# Side-chain swaps in a nanobody against a DUF4286 protein

The target is a DUF4286 domain-containing protein from Flavobacteriia. Its site combines a helical surface with neighboring strands, and the binder is a 123-residue nanobody (VHH). All structures and binding effects described here are computed, and experiments would be needed to confirm them.

Target sequence: MIIYNVTINIDEKIETEWLHWMRKTHIPEVMNTGKFISCRFSKLTSHKEDGSQNYSAQYVCHSKEDLQDYQDNFAPMLQQKSLEKFADKMLAFRTELDIIEDFYSVLS

Starting nanobody: EVQLLESGGGEVQPGGSLRLSCAASGFTVSSDAMSWYRQAPGKQREWVSIIVGEGSTDYAESVKGRFTISRDNAKNTLYLQMSSLRAEDTAVYYCARLAYDYYGSGYGVRLYWGQGTLVTVKP

Predicted starting complex, target first:
Amino acid sequence: MIIYNVTINIDEKIETEWLHWMRKTHIPEVMNTGKFISCRFSKLTSHKEDGSQNYSAQYVCHSKEDLQDYQDNFAPMLQQKSLEKFADKMLAFRTELDIIEDFYSVLS
Amino acid sequence: EVQLLESGGGEVQPGGSLRLSCAASGFTVSSDAMSWYRQAPGKQREWVSIIVGEGSTDYAESVKGRFTISRDNAKNTLYLQMSSLRAEDTAVYYCARLAYDYYGSGYGVRLYWGQGTLVTVKP
């Protein structure tokens, strides 16, 4: 399985508006493509930068074929809508991870 | 070295038609998503239409049914056919490329712009 990881730096002045849009509009639209099983949306808290905040949206998909179909047929329209709305106040960096193995605690 | 050159703008009466062209160089119009944007005087630039790899299209609600985006891969040219033009369609129209910028093991996405072509819909 593959993680499509989006790391986002957002201008703190628009953070509240952007979070609402991410949670209520953008992430649901990405999930509604049917290409992803789940999304974990998280705030990065270990390093603070003046004037901005960092977030991660990690989408899980079954295969590279499904991720490629998303990239070819859905991502451009969704990315353009993001850039239109938040342009110079949002930077996104995308990485693709192949899940090697999941480990779970045995102590519970 | 990437260039986008719009043409075909001009004055037209309400209800009229125009066809905008965007000649691309330094990349292939079929390889990336291509878009039209417009900017009316005193307003922010707004999205109009997109065409993606397999030819799927989408439109801003304000132009649906009136505008058609297309491309000619042999001429490396993007088009916007505009019909039923209204006064509110008056703007500078920009061709745009949605490009991937690779850095290390990841990537960003950017819009790159042409110079624009003026469309004026005169009452």

Residues are numbered sequentially along each chain, not by an antibody scheme. At the start, binder residues A33, I50, V52 and L98 surround target P76, while binder S35 and Y37 meet target Q80. In CDR3, Y107 pairs its backbone with that of target R94 and hydrogen-bonds to target Q71 and E96.

Each mutant is made from and compared with the reference, the best design so far. In residue pairs joined by a dash, the binder residue comes first.

## 1. G53R

Computed binding goes down sharply with G53R in CDR2, and the starting design remains the reference. The glycine only grazes target D72. The arginine mutant cannot be placed reliably on the target, so there are no contacts to explain the loss.

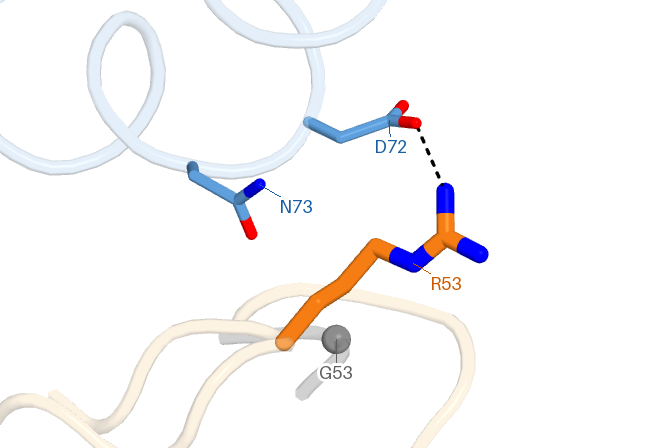
G53R near target D72 and N73, with the old residue in gray, the new one in orange and the target residues in blue. In every panel, a dashed line is a polar contact in that particular model; the text goes by what most predictions agree on, which may be fewer bonds.

## 2. E54T and G108V

Together, E54T and G108V give a predicted gain, and this mutant becomes the reference. In CDR2, E54 has only marginal contact with target N73, whereas threonine hydrogen-bonds to it and rests against target D72. In CDR3, G108 skims target A92 and F93, whereas valine lies against target L91 and F93. A Y100–Q71 hydrogen bond and Y107–E96 packing appear, and Y103–F93 packing is lost.

Removing a negative charge near an aspartate and covering a hydrophobic patch could both help, but their contributions cannot be separated.

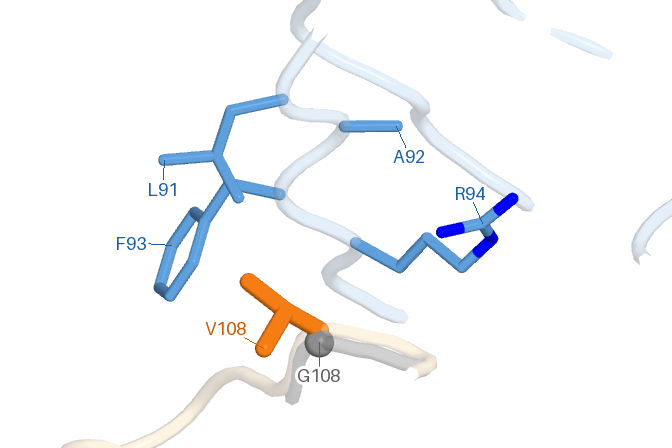
G108V beside target L91, A92, F93 and R94.

## 3. G106V and L111Y

The CDR3 swaps G106V and L111Y leave computed binding about level and are not kept. Valine turns the glycine's faint contact into packing against target F93 and T95. Tyrosine retains the leucine's contact with target L83 and adds a hydrogen bond to the backbone of target Q80.

Y37–L83 and D58–M77 packing and a W47–E84 backbone hydrogen bond also form. The reference's S35–Q80, Y37–E84 and Y100–Q71 hydrogen bonds disappear, which may cancel the additions.

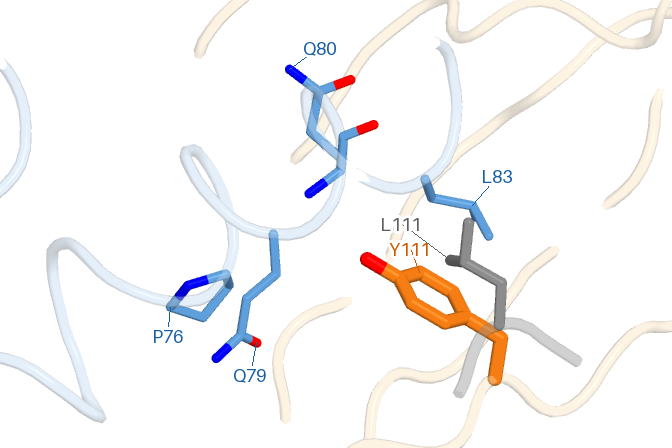
L111Y with target P76, Q79, Q80 and L83.

## 4. V52Y and V109P

The calculation strongly disfavors V52Y with V109P, and both valines stay. In the reference, V52 in CDR2 sits against target P76, and V109 in CDR3 against target Q79 and R94. No dependable binding arrangement emerges for the mutant. Tyrosine may be too bulky, and proline, which restricts the backbone and lacks an amide hydrogen, may distort CDR3. Either swap could be responsible.

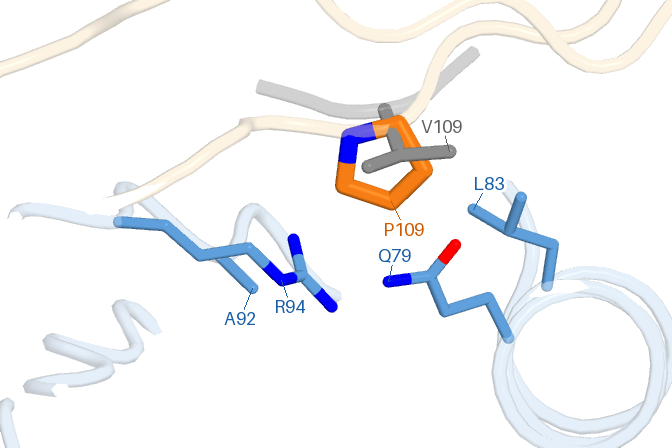
V109P near target Q79, L83, A92 and R94, with the mutant laid onto the earlier design's pose.

## 5. G106A

With G106A alone, the mutant ranks alongside the reference, which keeps its glycine. Glycine brushes target F93, R94 and T95, and alanine makes similarly faint contact with the last two. A W47–E84 backbone hydrogen bond replaces the Y37–E84 bond. One methyl group apparently adds little here.

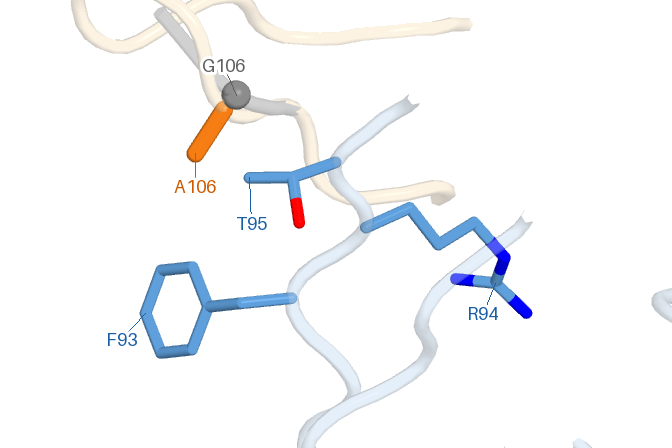
G106A next to target F93, R94 and T95.

## 6. A33K

A33K in CDR1 brings a predicted loss and is dropped. Lysine contacts target P76 as alanine does, while D58–M77 packing appears and the Y37–E84 hydrogen bond is lost. The contacts offer no clear cause, although a long, charged side chain plausibly fits less well than a methyl group against the nonpolar proline ring.

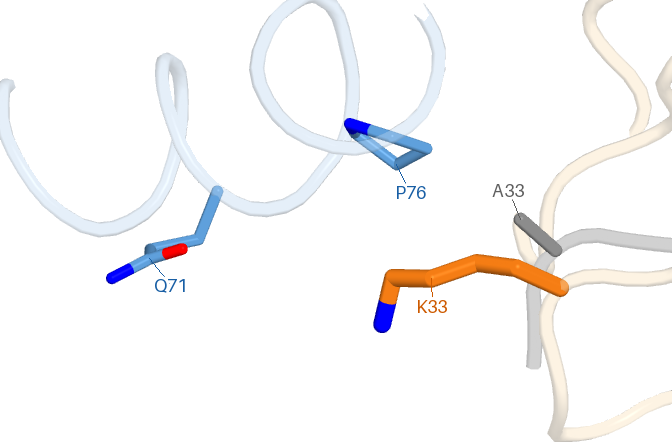
A33K near target Q71 and P76.

## 7. T54K and G106V

Computed binding is essentially unchanged by T54K with G106V, so neither is adopted. Lysine keeps the threonine's packing against target D72 and adds a salt bridge to it, but gives up the hydrogen bond to target N73. V106 again meets target F93 and T95, while V108–L91 packing and the Y100–Q71 hydrogen bond vanish. The result suggests a roughly even exchange of interactions.

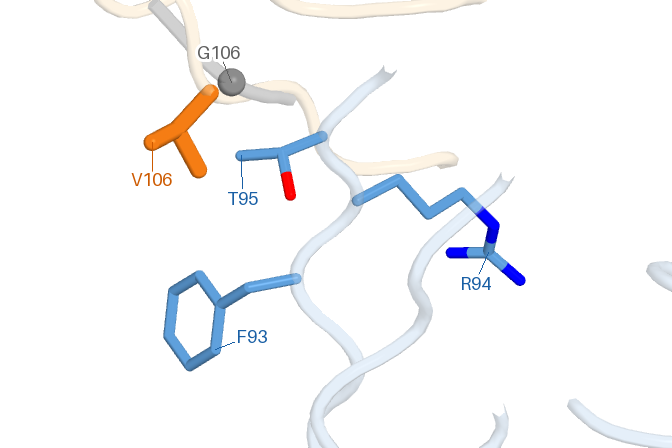
G106V beside target F93, R94 and T95.

## 8. I50L and L111V

The conservative pair I50L and L111V is neither favored nor disfavored, and the reference stands. Leucine at CDR2 position 50 still covers target P76 and M77, and valine at 111 still reaches target L83. The S35–Q80, Y37–E84 and Y100–Q71 hydrogen bonds give way to D58–M77 packing and a W47–E84 backbone hydrogen bond. Both positions seem to tolerate a change of aliphatic shape that preserves their nonpolar contacts.

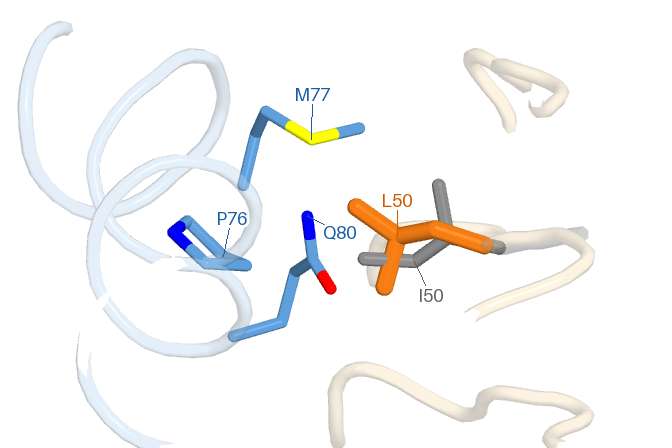
I50L with target P76, M77 and Q80.

## 9. G106I

G106I produces no clear predicted change and is not retained. Unlike glycine, isoleucine settles against target F93 and T95. D58–M77 packing is gained, but V108–L91 packing is lost. Extra hydrophobic contact at one point in CDR3 may thus come at the expense of contact nearby.

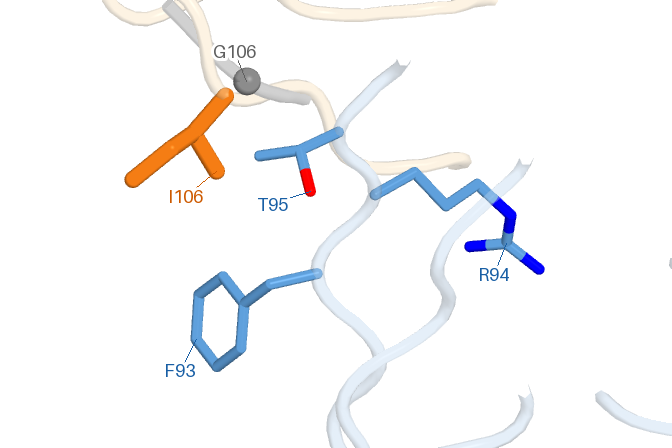
G106I alongside target F93, R94 and T95.

## 10. I50D and Y107W

The mutant carrying I50D and Y107W ranks lower and is set aside. Aspartate hydrogen-bonds to target Q80 but abandons the isoleucine's packing against target P76 and M77. Tryptophan keeps the backbone pairing with target R94 and spreads over target Y4, R94, T95 and E96, yet lacks the tyrosine's hydrogen bonds to target Q71 and E96. The Y37–E84 and Y100–Q71 bonds also go, while L98–Q79 packing appears.

A charge at a nonpolar contact and the missing tyrosine hydroxyl are both plausible costs.

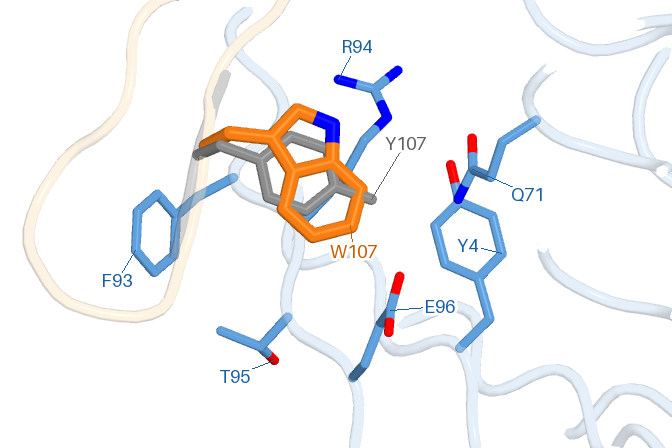
Y107W among target Y4, Q71, F93, R94, T95 and E96.

## 11. G106R

Computed binding holds roughly steady with G106R, and the reference is unchanged. Arginine leans on target T95, which glycine scarcely reaches, but forms no salt bridge. L98–Q79 packing is also added. Since alanine, isoleucine and arginine all rank about as glycine does, the side chain at 106 appears to matter little.

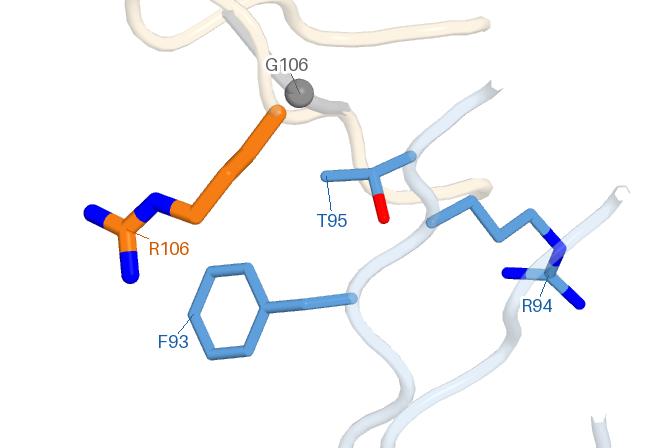
G106R near target F93, R94 and T95.

## 12. I50V and Y107V

Combining I50V with Y107V makes computed binding go down, and neither swap is kept. V50 holds on to target M77 but no longer packs against target P76. V107 preserves the backbone pairing and packing with target R94 while losing the interactions with target Q71 and E96. Again, L98–Q79 packing appears as the Y37–E84 and Y100–Q71 hydrogen bonds are lost.

Both side chains are shorter than those they replace, so insufficient reach at either position could explain the result.

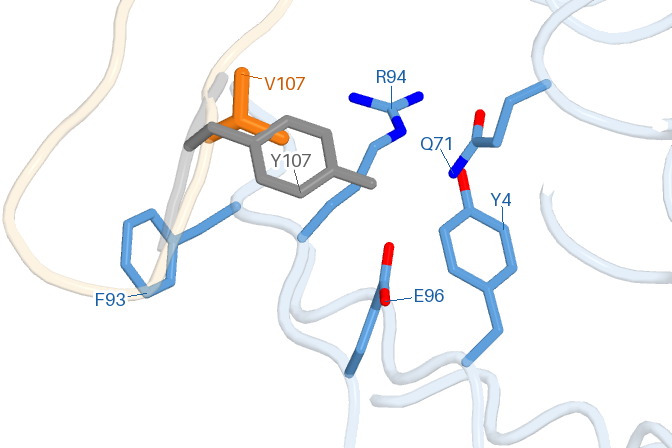
Y107V with target Y4, Q71, F93, R94 and E96.

## 13. G106W and Y107H

The adjacent swaps G106W and Y107H are disfavored by the calculation and discarded. Tryptophan lies across target T7, N9, L91, A92 and F93, largely away from the glycine's neighbors. Histidine contacts and hydrogen-bonds to target A92 and R94, but the backbone pairing moves from R94 to A92, and the tyrosine's bonds to target Q71 and E96 are gone.

V108–F93 and V109–R94 packing is lost, and binder Y100 switches its hydrogen bond from target Q71 to Q79. CDR3 appears to slip along the strand, at a cost that a new S56–N73 hydrogen bond and D58–M77 packing seemingly do not repay.

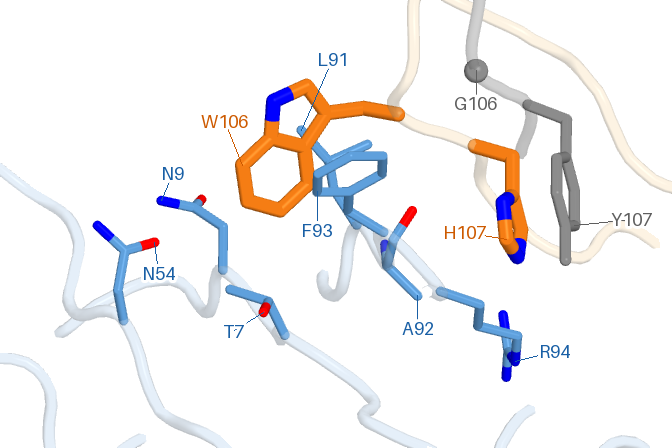
Y107H and G106W near target T7, N9, N54 and L91 through R94, with the old binder laid onto the new pose.

## 14. T54D and Y103W

T54D with Y103W ranks about level with the reference and is not carried forward. Aspartate contacts target N73 and makes a backbone hydrogen bond with it, but loses the threonine's packing against target D72, perhaps through charge repulsion. Tryptophan at CDR3 position 103, like tyrosine, hardly reaches target F93. D58–M77 and Y100–Q71 packing appear, while the S35–Q80, Y37–E84 and Y100–Q71 hydrogen bonds drop out. The contacts do not show why these losses cost so little.

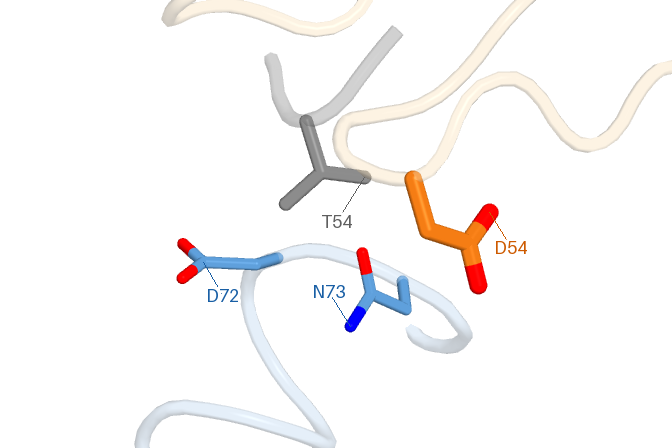
T54D beside target D72 and N73.

## 15. G53R

Made in the reference carrying T54 and V108, G53R gives a predicted gain and defines the new reference. Glycine has no persistent target contact here, whereas arginine forms a salt bridge with target D72. The Y100–Q71 hydrogen bond is lost.

The same swap causes a large predicted loss in mutant 1. One possibility is that the neighboring binder E54 there competes for the arginine or hinders its approach to the aspartate. The backgrounds also differ at position 108, however, so the cause is not isolated.

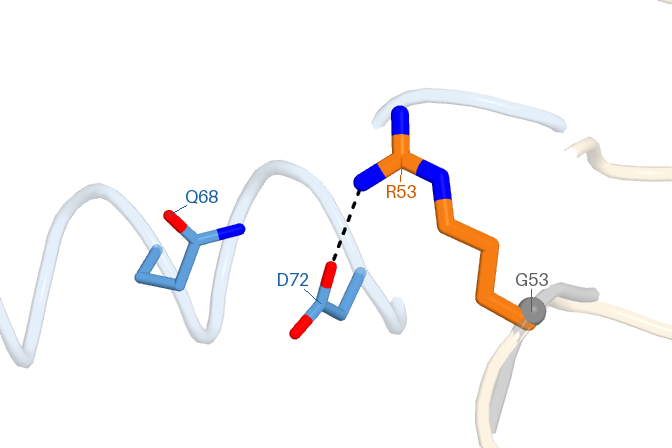
G53R with target Q68 and D72.

## 16. D58Q and Y100R

Computed binding goes up with D58Q and Y100R, and both enter the reference. In CDR2, D58 has no stable partner on the target, and glutamine only brushes target M77. In CDR3, Y100 by now merely skirts target Q71 and Q79, whereas arginine makes a salt bridge with target E96.

That charge pair is the likelier source of the gain. Still, neither swap is tested alone, and removing the aspartate's charge may also suit a site with several acidic residues.

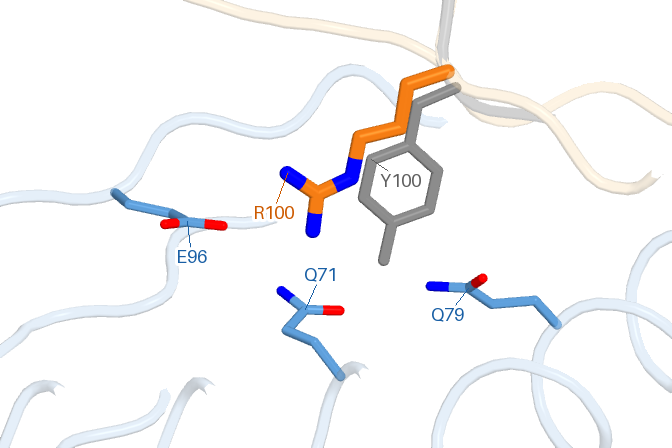
Y100R near target Q71, Q79 and E96.

## 17. V52W and T54D

A large predicted loss follows from V52W with T54D, so the reference is retained. The valine's packing against target P76 gives way to glancing tryptophan contacts with target D72, N73, P76 and M77. Aspartate keeps neither of the threonine's contacts with target D72 and N73, and I50–P76 packing also disappears.

Because T54D is tolerated in mutant 14, the bulky tryptophan is the stronger suspect, probably pushing CDR2 off the helix. The different background leaves this uncertain.

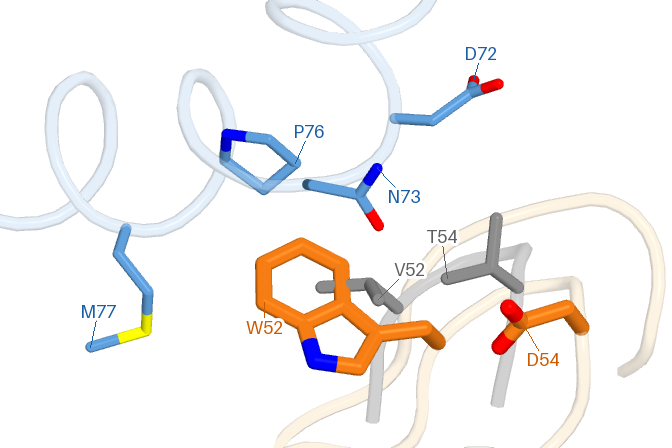
V52W and T54D with target D72, N73, P76 and M77.

## The final design and what the predictions favor

The best design is mutant 16, which carries G53R, E54T, D58Q, Y100R and G108V. It ranks far higher than the start, and its interface is predicted with confidence.

Final nanobody: EVQLLESGGGEVQPGGSLRLSCAASGFTVSSDAMSWYRQAPGKQREWVSIIVRTGSTQYAESVKGRFTISRDNAKNTLYLQMSSLRAEDTAVYYCARLARDYYGSGYVVRLYWGQGTLVTVKP

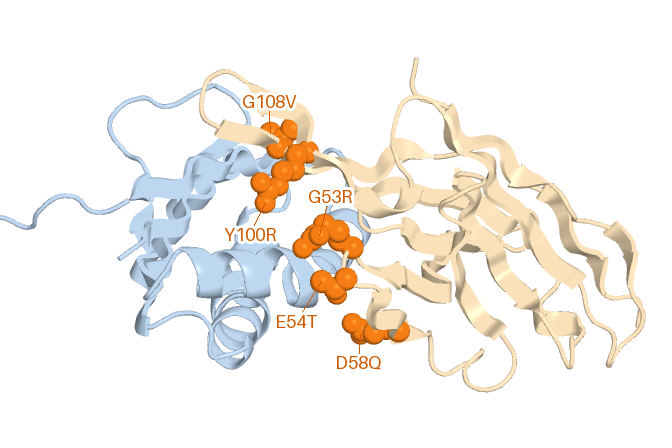
The whole final complex, with the target in pale blue, the binder in pale orange and the side chains that differ from the start as orange spheres.

On the helical surface, the predictions favor compact nonpolar side chains around target P76 and M77: alanine at binder position 33, valine at 52 and isoleucine or leucine at 50, supported by W47 and L98. Binder S35 and Y37 supply hydrogen bonds to target Q80 and E84, although several mutants lose these without ranking lower. Leucine, valine or tyrosine at 111 can cover target L83.

Along the strands, they favor tyrosine at 107, which combines backbone pairing to target R94 with hydrogen bonds to target Q71 and E96. Valines at 108 and 109 add packing beside it. Target D72 and E96 are well matched by arginines at 53 and 100, with the gain from R53 seen only when T54 and V108 are present.

The calculation disfavors lysine at 33 and the mutants that contain an aromatic residue at 52, proline at 109, aspartate or valine at 50, or a replacement for Y107, though all but A33K come from paired swaps. Enlarging binder residue 103 or 106 brings no predicted benefit in any mutant tried, even where it adds contact.